Shaping a minibinder against a YdhG-like protein

A lone tryptophan, the only one in the target, sat on a strand at the binding site, among aromatic side chains and loops bearing lysine and arginine. The target was a YdhG-like domain-containing protein from Novosphingobium sp., and its partner was a helical minibinder of 70 residues. All the structures and binding effects here were computed, and none was measured.

Target sequence: MEDAEARLEAALVKYLPGVAAIGRSAIKRLRGRFPACDALVYDNYQALAVSISPDGKTGSAFISVALYPRWITLFFLHGAGLSDPDGILAGSGAAVRSLRLARAEDLDHPAIRALVDAAEAAAILPDPAREGRLVMKSMSARQRPRRPE

Starting binder: MTEEERELNRLFAEFFDALERADDEASAFAIFFYMLAKLERFSDFAGPFADTREELIERAEERIEEFAER

Folding the sequences together gives this model.
């Protein structure tokens, strides 16, 4: 069986070291914050995305982080319902809001932490005793380069 | 054509159309992620459905990138 941790690392190392380091640290921080949730990995055509799901289903996920060749975006999948007094979320649609991560430590910034706290409070979370898994949900046969050319 | 195949064709068309109407990175990601969630309930994709699914994923991620780069 392919170890999901090894497969995630293999996907991460395709990125520039700086992007990979930020992404690895952000994923670790989110998993540490939600240890009873699953982390769902999508290694698709353009981006590596990792989503936090209370029950392993894609439709139940509430936070996702996506790595691109030069940047990382954090998505609040139900972000339209979150209080955002500092106006740091972007997006105009019915549900999803986003923000660009410059560093993994941005997750500890008070305004961003408050958004993550609010997302946690709004989520239907599993029993705290549940042991969250890292799950490889998809890997596209065709992929664009994960580094700038 | 089976009922499942007919539903898949309808969903593919709806998702391609929705992606063209997306107007920011978050909206494009929403369509992409909702698409992934809806397609999870279908069994193995074969032949032209597998190809169409890959094209849809590629288009969704291209739309997201278009907005992320401005």
């Amino acid at each position: 069986m392919e170890d999901a941790e090894a497969r995630l690392e293999a996907a991460l190392v395709k990125y520039l070291p700086g992007v990979a380091a930020i992404g690895r640290s952000a994923i670790k921080r989110l998993r540490g914050r939600f240890p009873a949730c699953d982390a769902l990995v999508y290694d698709n055509y353009q981006a590596l995305a990792v989503s936090i799901s209370p029950d392993g289903k894609t439709g139940s996920a509430f936070i996702s982080v996506a790595l691109y060749p030069r940047w990382i975006t954090l998505f609040f999948l139900h972000g339209a319902g979150l209080s955002d007094p500092d106006g740091i979320l972007a997006g105009s649609g019915a549900a999803v809001r986003s923000l660009r991560l410059a560093r993994a430590e941005d997750l500890d910034h008070p305004a961003i932490r408050a958004l993550v706290d609010a997302a946690e409070a709004a989520a239907i979370l599993p029993d705290p005793a549940r042991e969250g898994r890292l799950v490889m949900k998809s890997m596209s046969a065709r992929q664009r380069p994960r580094r700038p050319e | 054509m089976t009922e499942e195949e007919r539903e898949l064709n309808r969903l593919f068309a709806e998702f391609f159309d929705a992606l063209e109407r997306a107007d920011d990175e978050a909206s494009a990601f929403a369509i992409f992620f909702y698409m992934l969630a809806k397609l999870e309930r279908f069994s193995d994709f074969a032949g032209p459905f597998a190809d169409t699914r890959e094209e849809l994923i590629e288009r969704a991620e291209e739309r997201i990138e278009e907005f992320a780069e401005r």

The binder approached mainly with its second and third helices. Each design was made from the best one so far, which we will call the reference, and compared with it.

Design 1. Variant p.Glu65Asp had lower predicted affinity than the reference. On helix 3, Glu65 had hydrogen-bonded to target Gln46 and formed a salt bridge with target Arg144. Aspartate kept the charge but may have lacked the reach, although no reliable bound structure emerged to confirm this.

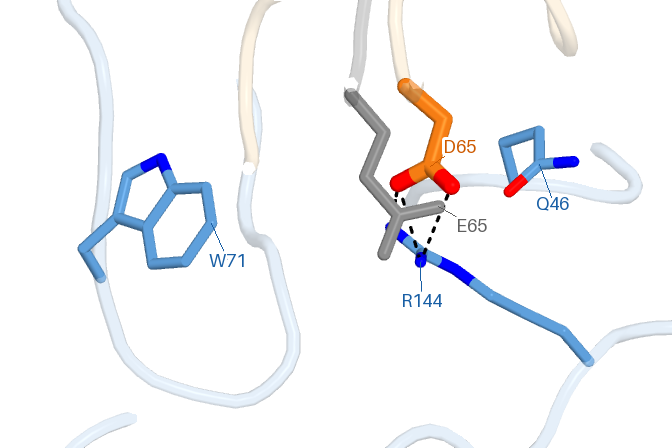
The p.Glu65Asp swap, with the old side chain gray, the new one orange, and target Gln46, Trp71 and Arg144 blue. The close-ups each come from a single predicted structure, whose polar contacts are dashed; the description keeps to bonds found in a majority of the models.

Design 2. For the p.Ala68Gly variant, the predicted strength of binding grew. At the end of helix 3, glycine gave up alanine's contact with target Trp71 but kept the backbone hydrogen bond to target Arg100. Contacts elsewhere came and went, with binder Glu65 now resting against target Tyr68, so the helix perhaps settled differently. This became the reference.

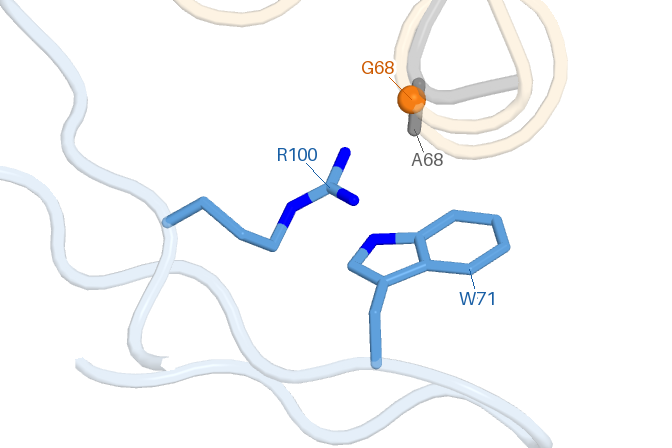
The p.Ala68Gly swap beside target Trp71 and Arg100.

Design 3. With p.Glu40Asn, the binder was expected to bind far less avidly. Glu40, on helix 2, had paired with target Lys137, whereas the shorter, neutral asparagine found no lasting partner. The lost salt bridge was the likely cost.

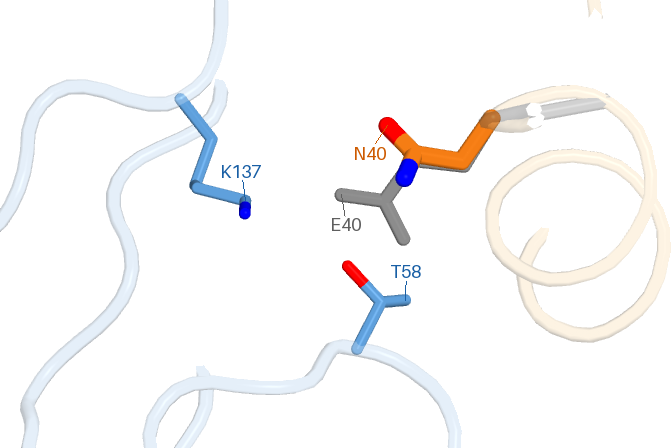
The p.Glu40Asn swap beside target Thr58 and Lys137.

Design 4. For the p.Glu25Gln variant, computed affinity relative to the reference fell sharply. Early in helix 2, glutamine preserved the hydrogen bond to target Thr73 and the contact with target Phe75, but lost the packing against that threonine and the salt bridge to target Arg100. Since the two side chains are nearly the same size, charge probably made the difference.

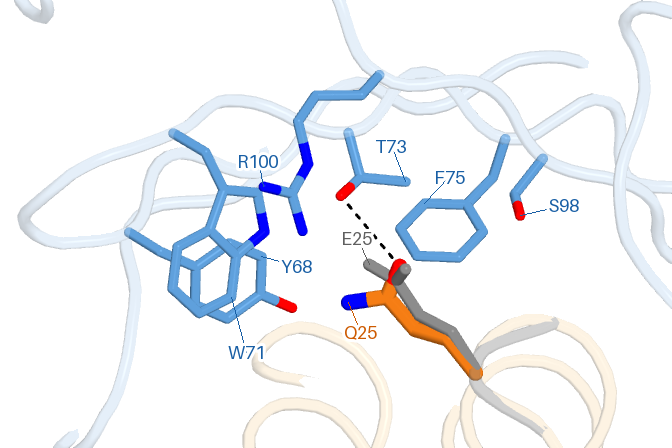
The p.Glu25Gln swap among target Trp71, Thr73, Phe75 and Arg100.

Design 5. Variant p.Asp24Asn showed lower modelled affinity than the reference. From the loop before helix 2, Asp24 had hydrogen-bonded to both the side chain and the backbone of target Ser92. Asparagine lost the backbone bond, plausibly because an amide is a poorer acceptor than a carboxylate.

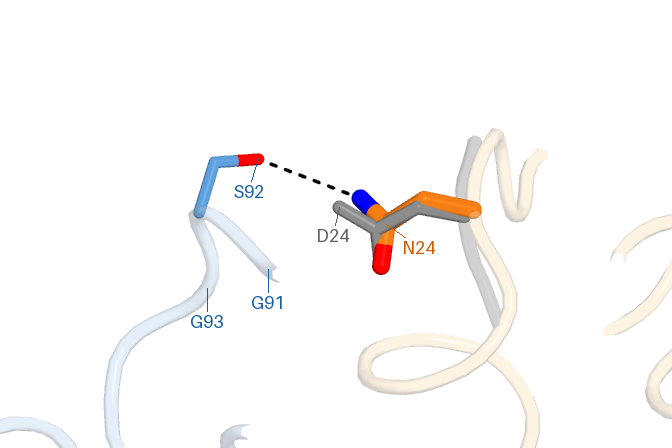
The p.Asp24Asn swap beside target Gly91, Ser92 and Gly93.

Design 6. For p.Ala26Gly + p.Glu40Lys + p.Ile57Val, the predicted strength of binding shrank greatly. Ala26 on helix 2 had nestled against target Val96 and Arg97, Glu40 had paired with target Lys137, and Ile57 on helix 3 had touched target Asn44. The variant could not be placed with confidence. Lysine facing lysine suggested repulsion, but the two trimmed side chains could also have contributed.

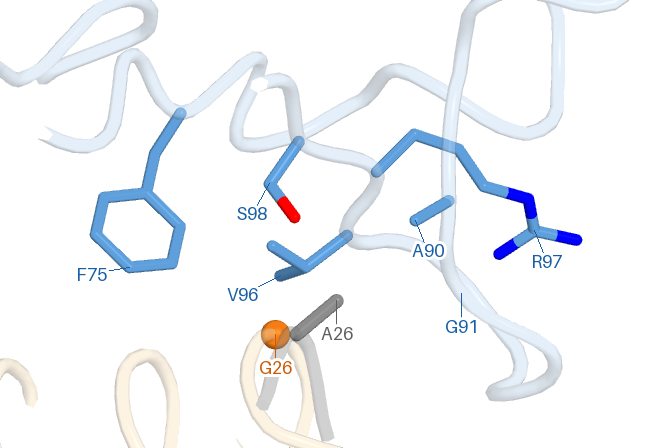
The p.Ala26Gly swap near target Phe75, Val96 and Arg97.

Design 7. With p.Ala26Leu, the binder was predicted to hold the target far less avidly. No dependable complex emerged. Alanine's methyl group had fitted against target Val96 and Arg97, where leucine was probably too bulky.

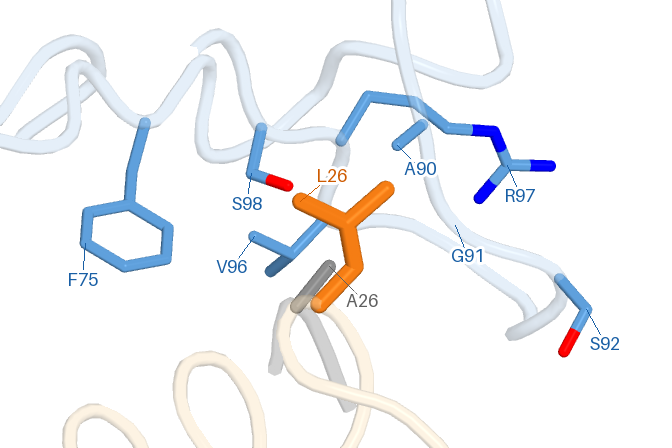
The p.Ala26Leu variant laid onto the earlier design's pose, near target Gly91, Val96 and Arg97.

Design 8. For the p.Phe32Lys variant, computed affinity relative to the reference rose. The helix 2 phenylalanine had only grazed target Asn44, but lysine hydrogen-bonded to it, apparently a better match for a polar neighbour. Binder Asp23 and Glu25 also gained hydrogen bonds to target Ser92 and Trp71, respectively, while binder Phe33 lost some packing and binder Glu61 released target Asn44. The swap was carried forward.

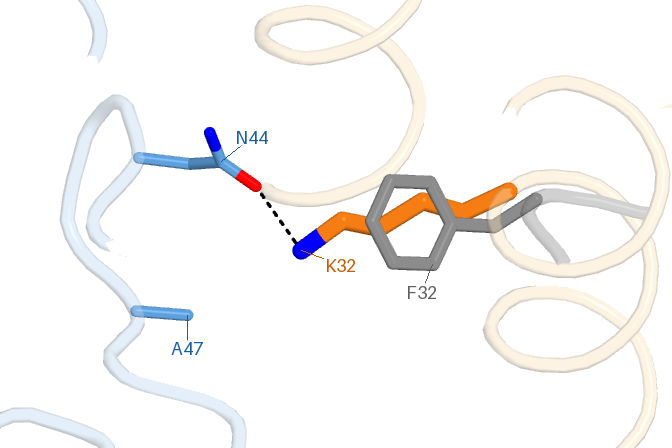
The p.Phe32Lys swap beside target Asn44 and Ala47.

Design 9. Variant p.Glu54Asp had a predicted affinity similar to that of the reference. Glu54, on helix 3, had hydrogen-bonded to target Ser140, which aspartate merely brushed, and binder Glu65 lost its bond to target Gln46. Those bonds seemed to count for little here. The reference stayed as it was.

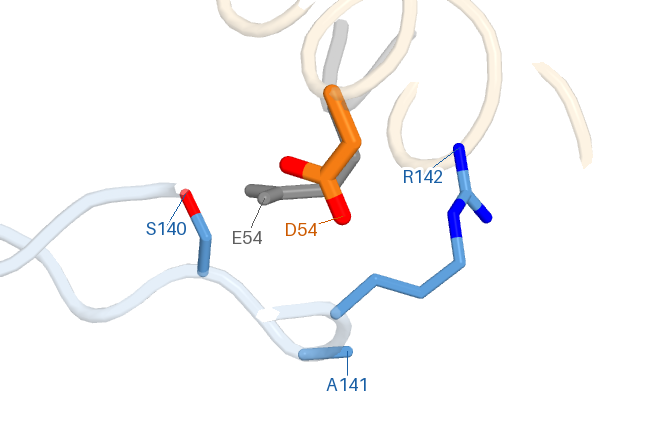
The p.Glu54Asp swap beside target Ser140, Ala141 and Arg142.

Design 10. For p.Phe29Leu + p.Glu54Gln + p.Glu69Thr, the modelled strength of binding shrank steeply. Phe29 on helix 2 had lain against target Ser64, Phe75 and Leu77, Glu54 had engaged target Ser140, and Glu69 in the tail had touched target Trp71. No convincing arrangement was found for the variant. Loss of the aromatic ring was a plausible cause, though the swaps could not be separated.

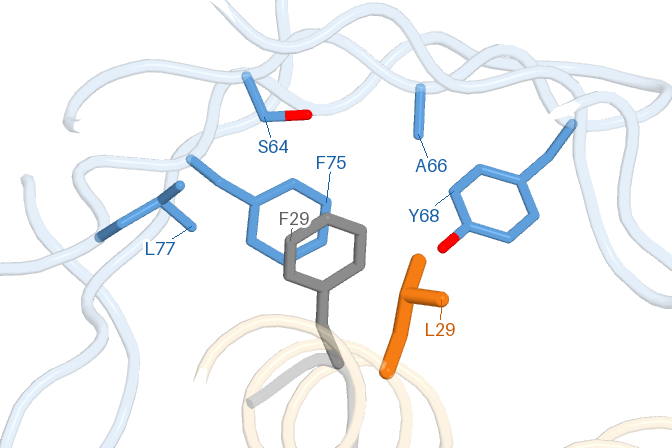
The p.Phe29Leu swap among target Ser64, Phe75 and Leu77.

Design 11. With p.Glu69Ala, the binder was expected to bind about as before. Alanine leaned on target Trp71 as glutamate had, suggesting that this tail position needed no charge. The swap was not kept.

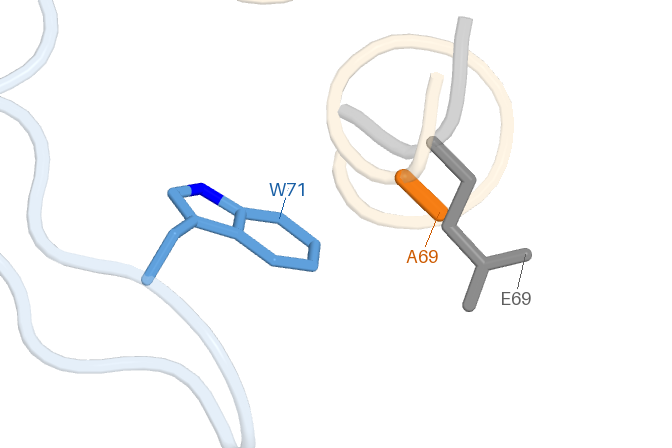
The p.Glu69Ala swap beside target Trp71.

Design 12. For the p.Ile64Val variant, predicted affinity relative to the reference fell. The smaller valine, on helix 3, still met target Tyr68, so the local contacts offered no explanation. Farther off, binder Lys32 lost its hydrogen bond to target Asn44, which may have contributed.

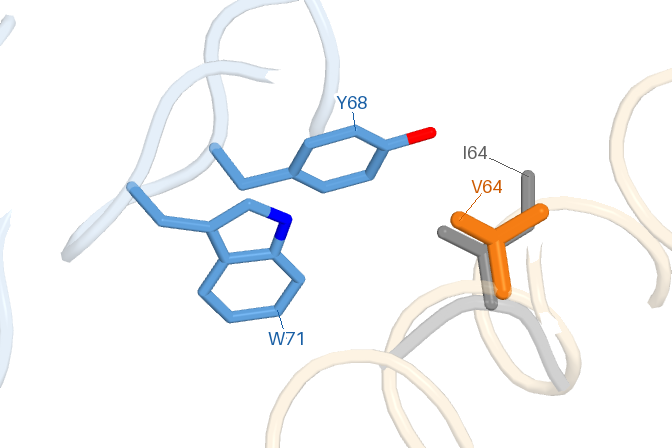
The p.Ile64Val swap beside target Tyr68 and Trp71.

Design 13. Variant p.Glu40Gln + p.Glu61Asp + p.Glu62Lys had far lower computed affinity than the reference. Glu40 had held target Thr58 by hydrogen bonds and target Lys137 by a salt bridge, while glutamine scarcely reached either. On helix 3, Asp61 kept bonds to the target backbone at Tyr45 and Gln46 but lost Ala47. Binder position 62, previously marginal, gained a backbone hydrogen bond to target Gln46. The loss at binder position 40 echoed design 3, although all three swaps may have played a part.

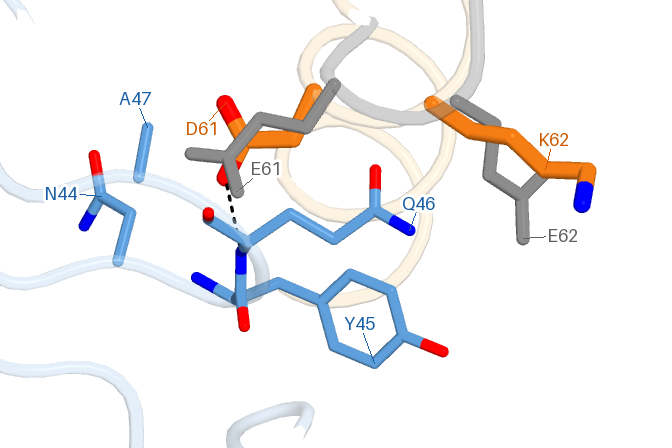
The p.Glu61Asp + p.Glu62Lys swaps along target Asn44, Tyr45, Gln46 and Ala47.

Design 14. For the p.Phe29Met variant, the predicted strength of binding shrank severely. Methionine retained target Phe75 and Leu77 but lost target Ser64, and the hydrogen bonds that binder Asp23 and Glu25 had gained in design 8 disappeared. A flexible chain apparently could not replace a broad, rigid ring on this sheet.

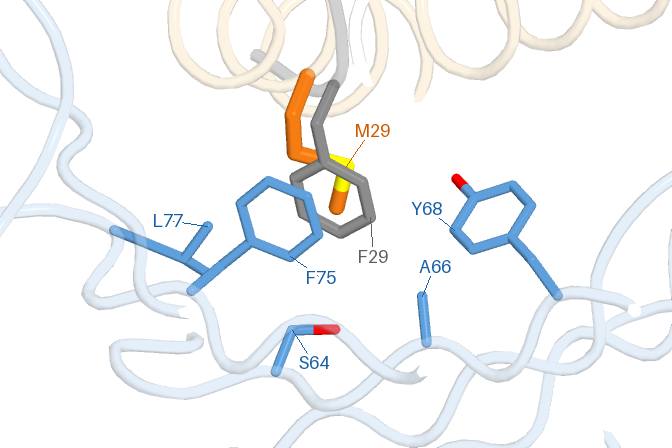
The p.Phe29Met swap among target Ser64, Phe75 and Leu77.

Design 15. With p.Glu40Tyr + p.Glu58Tyr + p.Glu62Arg, the binder was predicted to bind far less avidly. Glu40 and, on helix 3, Glu58 had formed salt bridges with target Lys137 and Arg142, respectively, while Glu62 had made only glancing contact. The variant had no trustworthy binding geometry, perhaps because it shed so much negative charge opposite a basic surface.

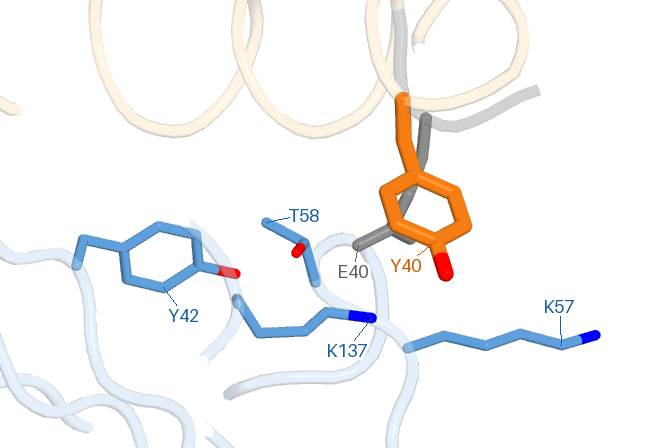
The p.Glu40Tyr swap, with the variant laid onto the earlier design's pose, near target Tyr42, Thr58 and Lys137.

Design 16. For p.Leu39Tyr + p.Asp51Glu + p.Glu55Arg, modelled affinity relative to the reference rose. On helix 3, Glu51 reached a salt bridge with target Arg142, where the shorter aspartate had had no stable partner. Binder position 55 only skimmed that arginine before and after, and position 39 on helix 2 made no persistent contact either way. The new bridge was an appealing explanation, but it was never tested alone. All three swaps entered the reference.

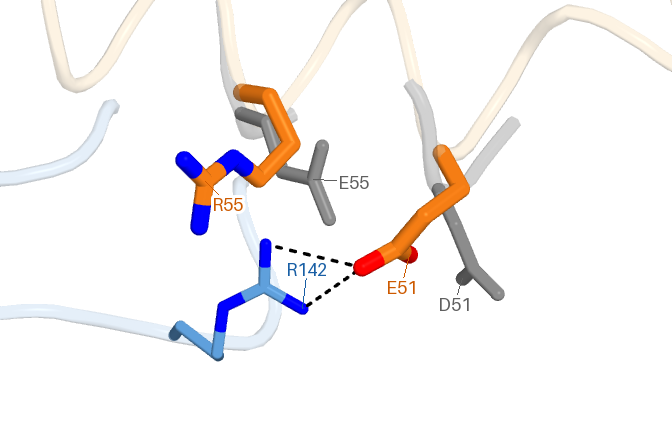
The p.Asp51Glu + p.Glu55Arg swaps beside target Arg142.

Design 17. Variant p.Ile64Val, made on this newer reference, had similar predicted affinity. Valine again kept isoleucine's contact with target Tyr68. Since the same swap had been unfavorable in design 12, its cost may have depended on the surrounding sequence. Isoleucine was retained.

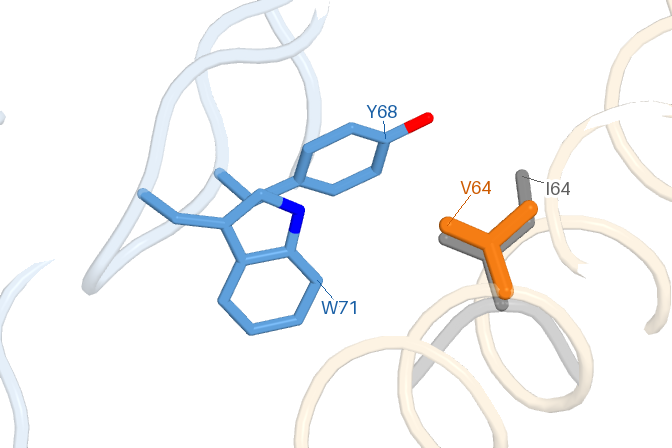
The p.Ile64Val swap next to target Tyr68 and Trp71.

The best binder overall was design 16, which carried p.Phe32Lys + p.Leu39Tyr + p.Asp51Glu + p.Glu55Arg + p.Ala68Gly. It was predicted to bind far better than the starting binder, with a confidently modelled interface.

Final binder: MTEEERELNRLFAEFFDALERADDEASAFAIKFYMLAKYERFSDFAGPFAETRERLIERAEERIEEFGER

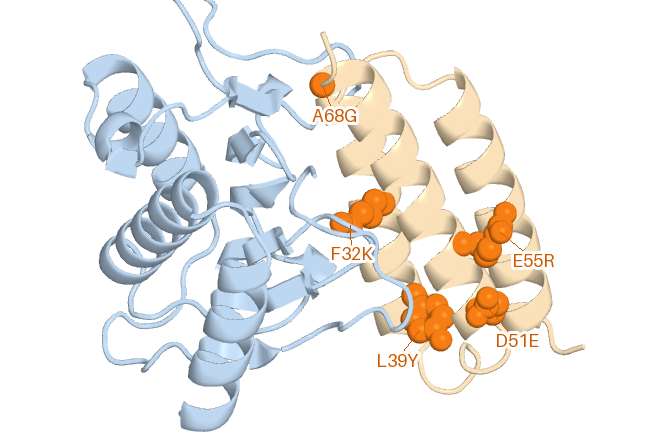
The whole final complex, with the target pale blue, the binder pale orange and the side chains that differ from the start as orange spheres.

So what did this target want? The predictions favored a closely fitted hydrophobic face on helix 2, with an aromatic Phe29 against target Phe75 and Leu77 and a small Ala26 against target Val96. Binder Ala30, Phe33, Leu36 and Ala37 extended that face but were never varied. Around it, the predictions favored carboxylates on the binder: Glu25 for target Arg100, Glu40 for target Thr58 and Lys137, Asp24 for target Ser92, and the full length of Glu65 for target Arg144. Binder Glu51 and Glu58 met target Arg142, and binder Glu61 held the target backbone from Tyr45 to Ala47, though these were changed only in combinations.

The predictions also preferred lysine at binder position 32, opposite target Asn44, and glycine at 68, with isoleucine the safer choice at 64 and some freedom at 54 and 69. They argued against neutralizing the binder's acids at 24, 25 or 40, shortening the one at 65, crowding position 26, or giving up the ring at 29.